Interviewer: What is the target?

Designer: A DNA-binding protein from Neisseriaceae, possibly just one domain. The site combines strands bearing exposed aromatic side chains with neighboring loops.

Interviewer: The target sequence is: MKNKNMKKHITDLRNALYNHDLTVASEEDSPAFPAMWTLSHPYFTLPMTIAFYNVNDISVIPLHESFGCYLMEQPEISLYFTKTNRHSWQRDLTVFIKTLMQYIHSTEAKRDKVVRKDI

The starting nanobody is: EVQLVESGGGLVEAGGSLRLSCVASGLTRRIPLMAWFRQVPGQEREFVSHIIWFIGFTYYADSVKGRFTISRDNAKNAMYLQMNELKPDDTAVYYCAANTFIPSGTTRPEEYRFWGQGTQVTVSS

Predicted complex (target, then binder):
């Protein structure tokens, strides 16, 4: 089992997801931060995968000081942390979660509409 | 299928400037990573610059940093490379590349799924 030495902001993200019934069902790790999270929800079964990446050049800025992530299924749903945006982190996280939940709900609504049509 | 088309290459004198464009077309995929590479005949493709599309963050090879600027236009689905203070060593075929995810090795050409045809840049002394 890999060491879960996660940074505060990655922990904030995990907790924010959990508060909306989204749990990390499986994860792949890298030395500095998660490589990928597969999410699970008690009611929604659509695929939900958060991919993590290094926002800055690894040779210049240590990985543990910054990260980015996005939903692989819809990459414009994205979030990042760097030292330059730390003042807006909680707002950015809140917007990310809200946008993710809107995507989940709209995707479920489209699935219900398609399933109910006979043509 | 996503198609990448480069334009804007040509012949320019040393110290001059040139602007490359790359337009994505075809089946629209949400592309989080786009890049410029260049290649001199007989050598492997060399990383030039990339942009993380949705957040607009940019990275540059040391050899071009401060002289080249990568940018994007979301409305036109286009990426640009502004090349200033050009040197004869910048002579190469320039390629636009894209990927459907952001790998840990964003400077390696084997990590990119989609490629354009290339556009020649020649810098005369």
């Amino acid at each position: 089992m890999k060491n879960k030495n996660m940074k505060k902001h990655i922990t904030d993200l995990r907790n924010a997801l959990y508060n909306h019934d989204l749990t990390v069902a499986s994860e792949e790790d890298s030395p500095a931060f998660p490589a990928m999270w597969t999410l699970s929800h008690p009611y929604f079964t659509l695929p939900m995968t958060i991919a993590f990446y290094n926002v800055n050049d690894i040779s210049v800025i240590p990985l543990h000081e910054s990260f980015g992530c996005y939903l692989m299924e819809q990459p414009e749903i994205s979030l990042y942390f760097t030292k330059t945006n730390r003042h807006s982190w909680q707002r950015d996280l809140t917007v990310f979660i809200k946008t993710l939940m809107q995507y989940i709900h709209s995707t479920e609504a489209k699935r219900d509409k398609v399933v109910r049509k006979d043509i | 299928e996503v198609q990448l088309v480069e334009s804007g290459g040509g012949l320019v004198e040393a110290g001059g400037s040139l602007r490359l464009s790359c337009v994505a077309s075809g089946l629209t995929r949400r592309i989080p990573l786009m890049a410029w590479f260049r290649q001199v005949p007989g050598q492997e493709r060399e990383f030039v610059s990339h942009i993380i599309w949705f957040i607009g963050f940019t990275y540059y090879a040391d050899s071009v940093k401060g002289r080249f600027t990568i940018s994007r236009d979301n409305a036109k689905n286009a990426m640009y490379l502004q090349m200033n203070e050009l040197k004869p060593d910048d002579t190469a075929v320039y390629y636009c590349a894209a990927n459907t995810f952001i790998p840990s090795g964003t400077t390696r050409p084997e990590e990119y799924r989609f490629w354009g045809q290339g556009t020649q840049v020649t810098v005369s002394s």

How do they meet?

Designer: Structures and binding outcomes here are predictions, with no measured affinities behind them. Numbering is sequential along each chain, not an antibody scheme. In CDR1, Arg30 forms a salt bridge with target Glu76. CDR2's Ile52, Phe54, Ile55 and Phe57 cover a patch including target Tyr53, Pro75 and Tyr80. CDR3's Ile102 lies against target Tyr53 and Tyr70.

Interviewer: What comes of mutating the binder's Arg30 to Ser, His50 to Ala and Thr107 to Val?

Designer: The variant ranks higher and becomes the running best. Ser30 trades the salt bridge for a hydrogen bond to target Glu76. Ala50 grazes target Ile58, and Val107 meets target Ser59, where their predecessors made no steady contact. No single mutation can take the credit.

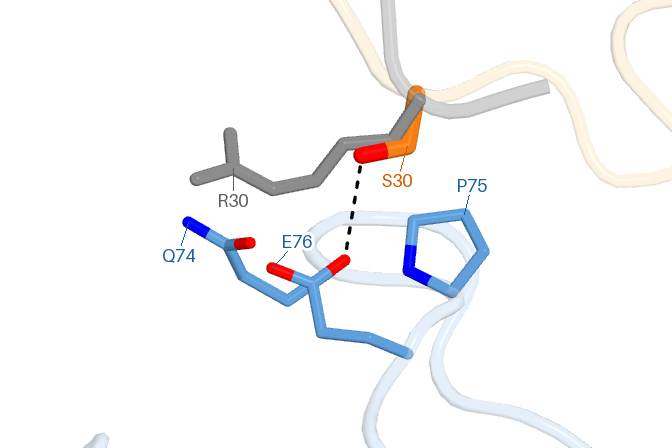
Arg30 to Ser near target Pro75 and Glu76, with the old side chain gray, the new orange and target residues blue. Here and below, any dashes link polar atoms that lie close in one sampled model; only those that persist from model to model count as bonds in the text.

Interviewer: Phe54 to Trp, Phe57 to Leu and Val107 to Ser?

Designer: It is expected to be a much weaker binder. No reliable placement emerges. Phe54 lay on target Pro75 and Glu76, and Phe57 on target Val55 and Tyr80, so reshaping both may spoil the fit.

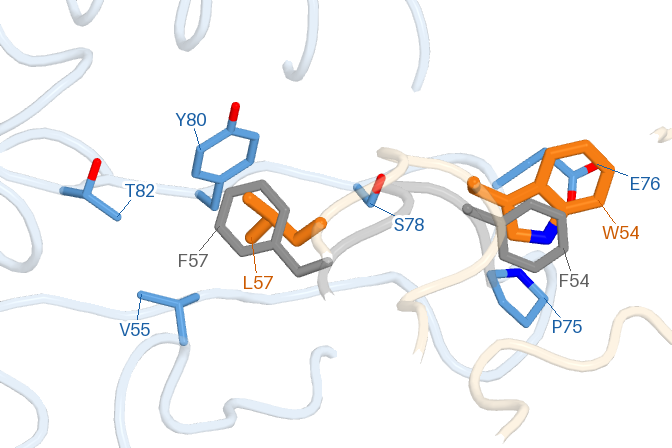
Phe54 to Trp and Phe57 to Leu, with target Val55, Pro75, Glu76 and Tyr80.

Interviewer: Pro32 to Ile with Phe57 to Tyr?

Designer: That ranks lower. Both keep their partners, while Ser30 loses target Pro75 and Glu76, and binder Arg29 gains a salt bridge to that glutamate. CDR1 may shift, but the contacts leave the cause unclear.

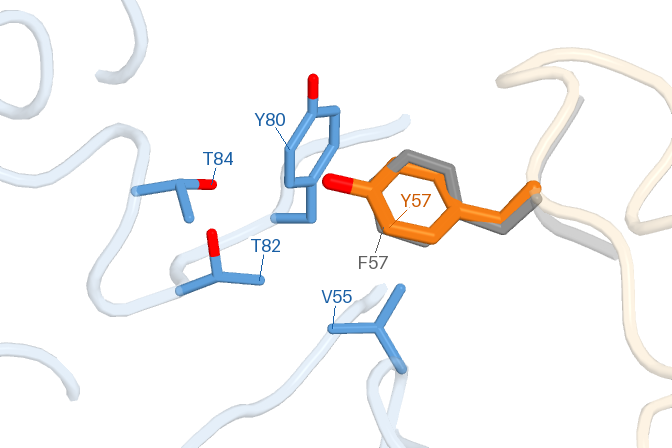
Phe57 to Tyr beside target Val55 and Tyr80.

Interviewer: Tyr59 to Ser and Pro103 to Asp?

Designer: A far poorer predicted binder, with an uncertain pose. Tyr59 hydrogen-bonded to target Val55's backbone and lay along that loop, a reach serine probably lacks. Pro103 only brushed target Ile58, but may shape CDR3.

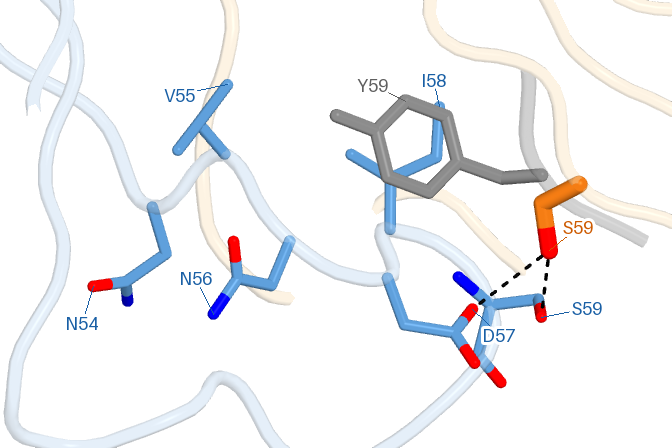
Tyr59 to Ser by target Val55, Asp57 and Ile58.

Interviewer: Ser30 to Lys and Phe101 to Leu?

Designer: This is expected to be a stronger binder, and both mutations carry forward. Lys30 leaves target Pro75 and Glu76 to hydrogen-bond with target Glu73's backbone. Leu101 settles against target Met72, which phenylalanine only skimmed, perhaps because a smaller, branched group fits more closely. Tyr59 also gains target Asn56.

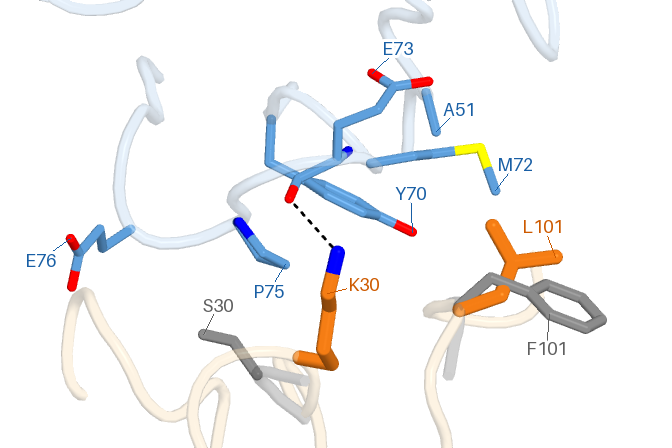
Ser30 to Lys and Phe101 to Leu, with target Met72, Glu73 and Glu76.

Interviewer: Ile55 to Phe with Gly105 to Arg?

Designer: It ranks much lower. Phe55 extends from target Tyr80 to Ser78 and Leu79, but Arg105 loses glycine's backbone hydrogen bond with target Ile58. A side chain there may hinder close approach.

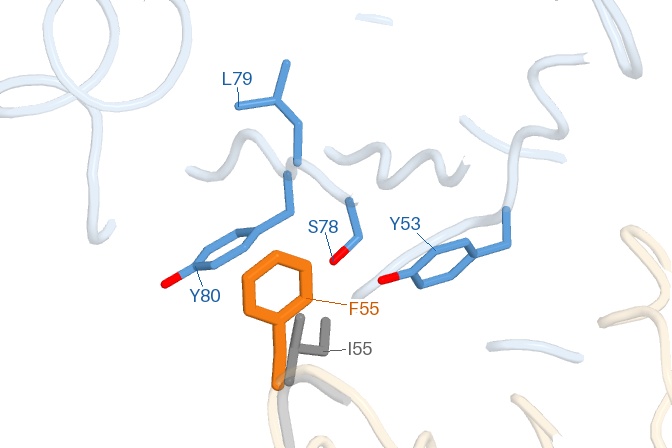
Ile55 to Phe against target Ser78, Leu79 and Tyr80.

Interviewer: Phe54 to Arg and Ile102 to Leu?

Designer: The variant is a much poorer predicted binder, and its position is unresolved. Arginine removes the ring from target Pro75. Leucine branches differently from Ile102, which fitted among target Tyr53, Ile58 and Tyr70. Either could be responsible.

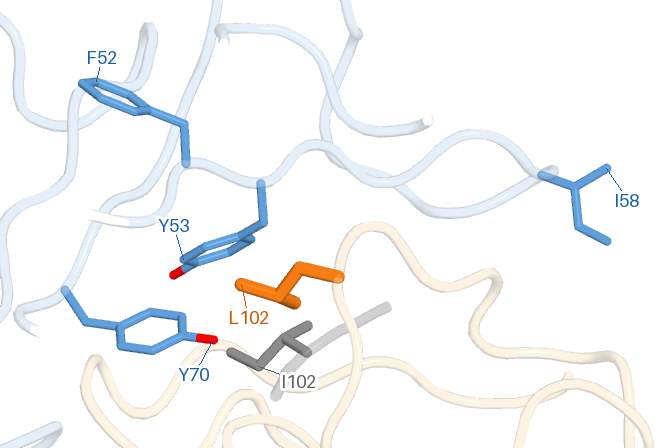
Ile102 to Leu among target Tyr53, Ile58 and Tyr70.

Interviewer: Leu101 to Tyr, Ile102 to Met and Ser104 to Ile?

Designer: Expect a far weaker binder. Tyr101 hardly reaches target Met72, Met102 lets go of target Ile58, and Pro32 loses target Pro75. Ile104 finds target Phe33, apparently too little compensation.

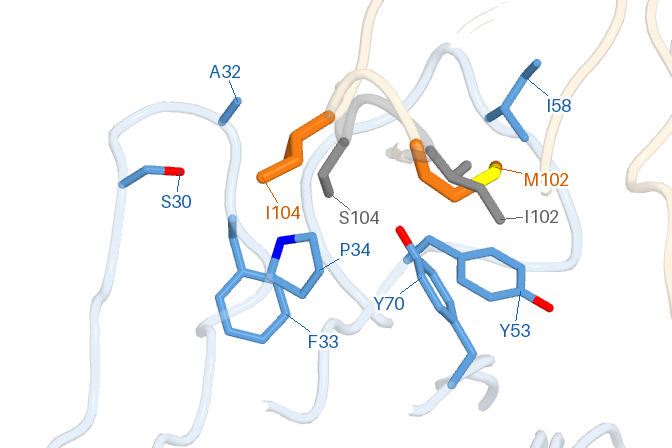
Ile102 to Met and Ser104 to Ile, with target Phe33, Tyr53, Ile58 and Tyr70.

Interviewer: Phe54 to Arg, Tyr59 to Phe and Leu101 to Ile?

Designer: This ranks far lower. The complex cannot be modelled dependably. Phe59 lacks the hydroxyl for bonding to target Val55, though losing Phe54's ring or altering the fit at target Met72 could matter as much.

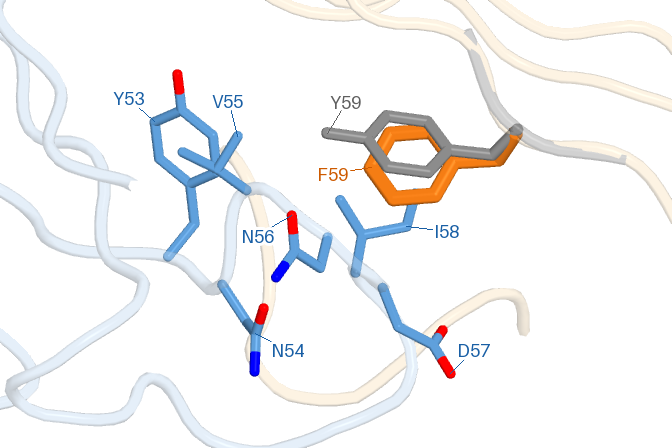
Tyr59 to Phe near target Val55 and Ile58, with the variant laid onto the earlier pose.

Interviewer: Lys30 to Arg, Pro32 to Ala and Ser104 to Tyr?

Designer: It is a better predicted binder and takes over as the running best. Where serine made glancing contacts, Tyr104 rests on target Pro34, Ala35, Ile61 and Pro62 and hydrogen-bonds to target Phe33's backbone. A ring with a polar tip plausibly suits this nonpolar patch, though the mutations aren't separated. Arg30 has no steady partner, and Ala32 keeps only target Tyr70. Leu33 gains target Ile58 and Phe54 adds target Tyr70 and Ser78, while Gly105 loses its backbone bond.

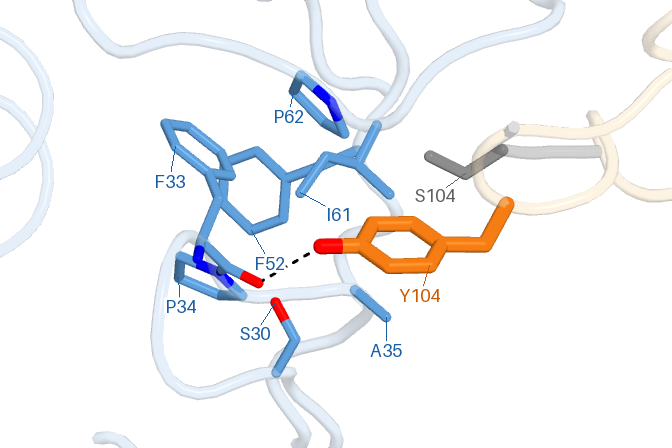
Ser104 to Tyr among target Phe33, Pro34, Ala35, Ile61 and Pro62.

Interviewer: Phe54 to Pro and Tyr59 to Pro?

Designer: Much lower in rank, with no trustworthy pose. Two broadly contacting aromatic rings disappear, and the prolines may also distort CDR2.

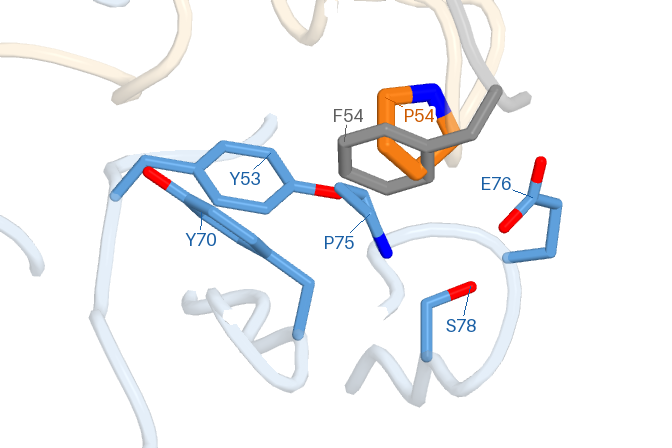
Phe54 to Pro near target Tyr70 and Pro75, with the variant laid onto the earlier pose.

Interviewer: Ile102 to Pro and Gly105 to Thr?

Designer: That is expected to be a much weaker binder. Pro102 loses isoleucine's packing and the backbone hydrogen bond to target Tyr70, perhaps because proline has no amide hydrogen. Thr105 merely grazes target Val60, and CDR2's contacts rearrange.

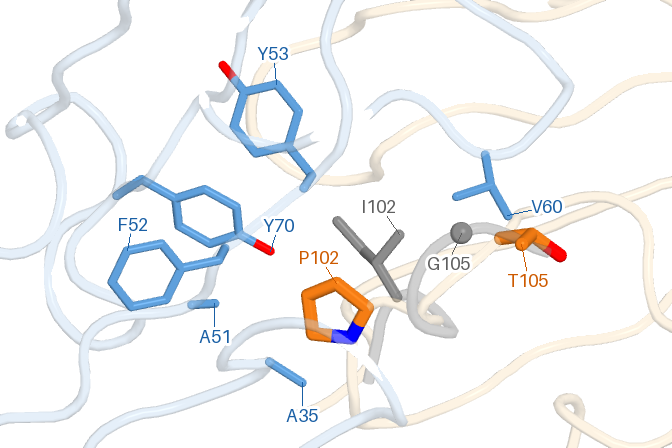
Ile102 to Pro and Gly105 to Thr near target Tyr53, Val60 and Tyr70, with the old binder laid onto the new pose.

Interviewer: Ala50 to His, Ile55 to His and Thr106 to Ser?

Designer: It ranks far lower. His50 presses against target Ile58, and His55 hydrogen-bonds to target Tyr53 and Ser78. However, Ser106 loses threonine's backbone bond with target Ile58, Tyr104 loses its hydrogen bond, and Leu101 leaves target Met36. The gains seem to come at CDR3's expense.

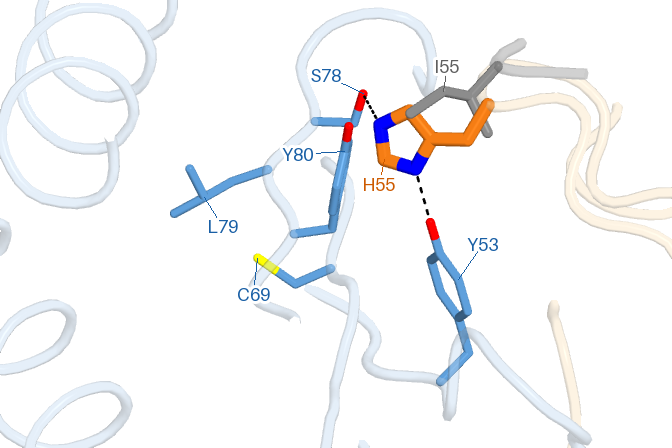
Ile55 to His beside target Tyr53, Ser78 and Tyr80.

Interviewer: Phe54 to Tyr, Leu101 to Tyr and Ile102 to Asp?

Designer: A much poorer predicted binder results, without a settled placement. Aspartate puts charge where isoleucine met target Tyr53, Ile58 and Tyr70, probably a costly burial. The two tyrosines can't be judged separately.

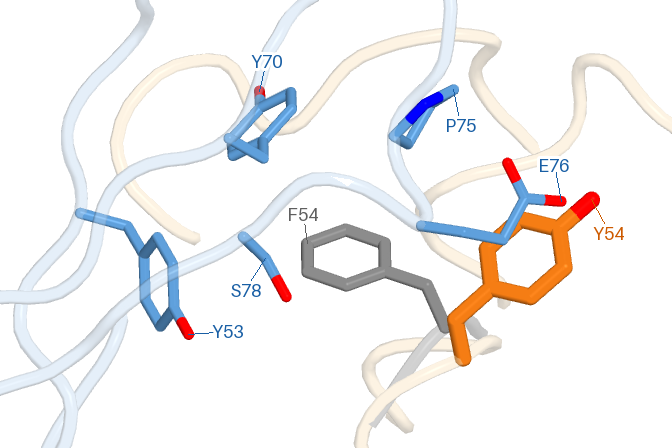
Phe54 to Tyr near target Tyr70 and Pro75, with the variant laid onto the earlier pose.

Interviewer: Ile102 to Val, Pro103 to Thr and Tyr104 to Phe?

Designer: The variant ranks much lower. Shorter Val102 misses target Ile58, which Thr103, like proline, only brushes. Phe104, lacking the hydroxyl, loses the bond to target Phe33 and shifts toward target Val60. Leu33 and Thr106 also lose their hold on target Ile58.

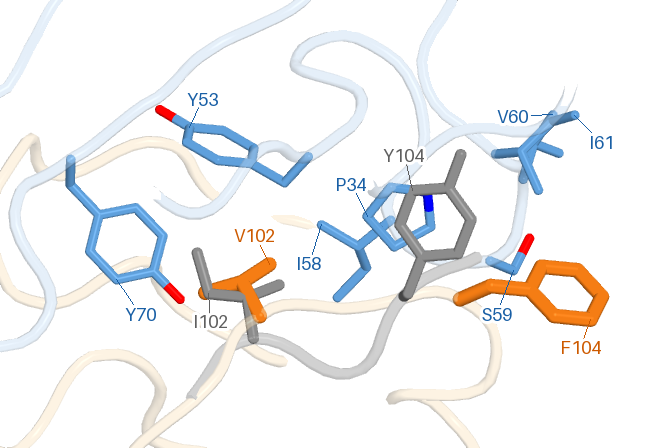
Tyr104 to Phe and Ile102 to Val, with target Pro34, Ile58, Val60 and Tyr70.

Interviewer: Ile55 to Gly, Ile102 to Val and Val107 to Tyr?

Designer: A far weaker binder is expected. Gly55 gives up target Tyr80, Val102 again misses target Ile58, and Tyr107 keeps that isoleucine but loses target Ser59. Leu101 leaves both target methionines, suggesting wider loosening.

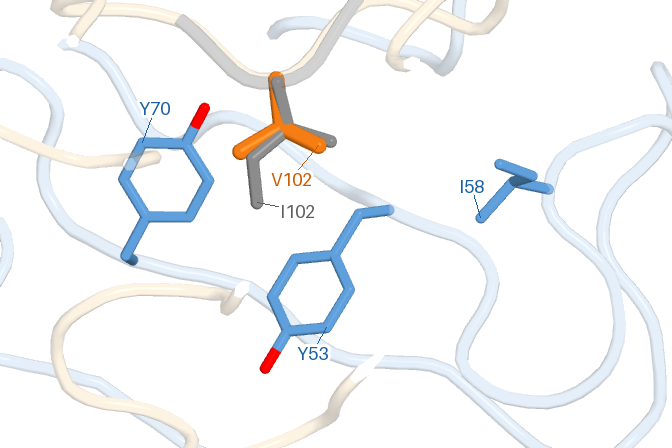
Ile102 to Val with target Tyr53, Ile58 and Tyr70.

Interviewer: Tyr59 to Asp and Ile102 to Tyr?

Designer: It is a far poorer predicted binder, and no convincing pose appears. Asp59 may be repelled by target Asp57, while Tyr102 may crowd target Tyr53 and Tyr70.

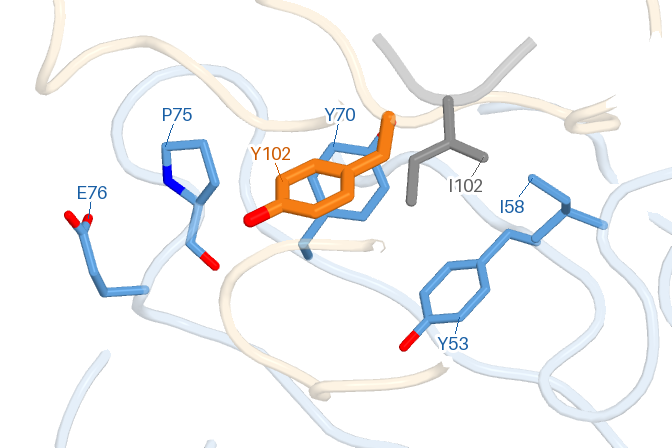
Ile102 to Tyr near target Tyr53 and Tyr70, with the variant laid onto the earlier pose.

Interviewer: Which design is best overall?

Designer: The one carrying Ala32, Ala50, Leu101, Tyr104 and Val107, with Arg30 restored. It ranks far higher than the start, and its interface is confidently predicted.

Its sequence is: EVQLVESGGGLVEAGGSLRLSCVASGLTRRIALMAWFRQVPGQEREFVSAIIWFIGFTYYADSVKGRFTISRDNAKNAMYLQMNELKPDDTAVYYCAANTLIPYGTVRPEEYRFWGQGTQVTVSS

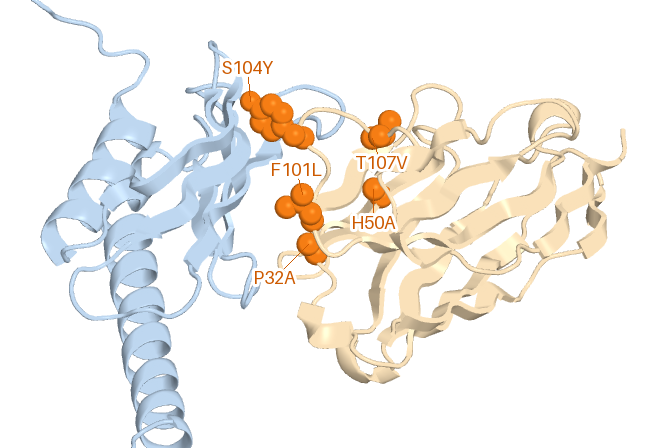
The final complex, target pale blue and binder pale orange, with side chains differing from the start as orange spheres.

Interviewer: What does this target want from a binder?

Designer: The predictions favor close hydrophobic packing secured by hydrogen bonds involving backbone. In CDR3, that means Ile102 among target Tyr53, Ile58 and Tyr70, Leu101 against target Met36 and Met72, and Tyr104 by target Pro34. Thr106 and Val107 hold the loop around target Ile58.

In CDR2, they favor Phe54 over target Pro75, Ile55 and Phe57 against target Tyr80, and Tyr59 bonding to target Val55. The starting salt bridge appears dispensable.

Since mutations come in groups, individual preferences remain inferences. Still, the predictions argue against charge or proline at binder positions 54, 59 and 102, resizing Ile102, adding bulk at Gly105, and removing the hydroxyls of Tyr59 or Tyr104.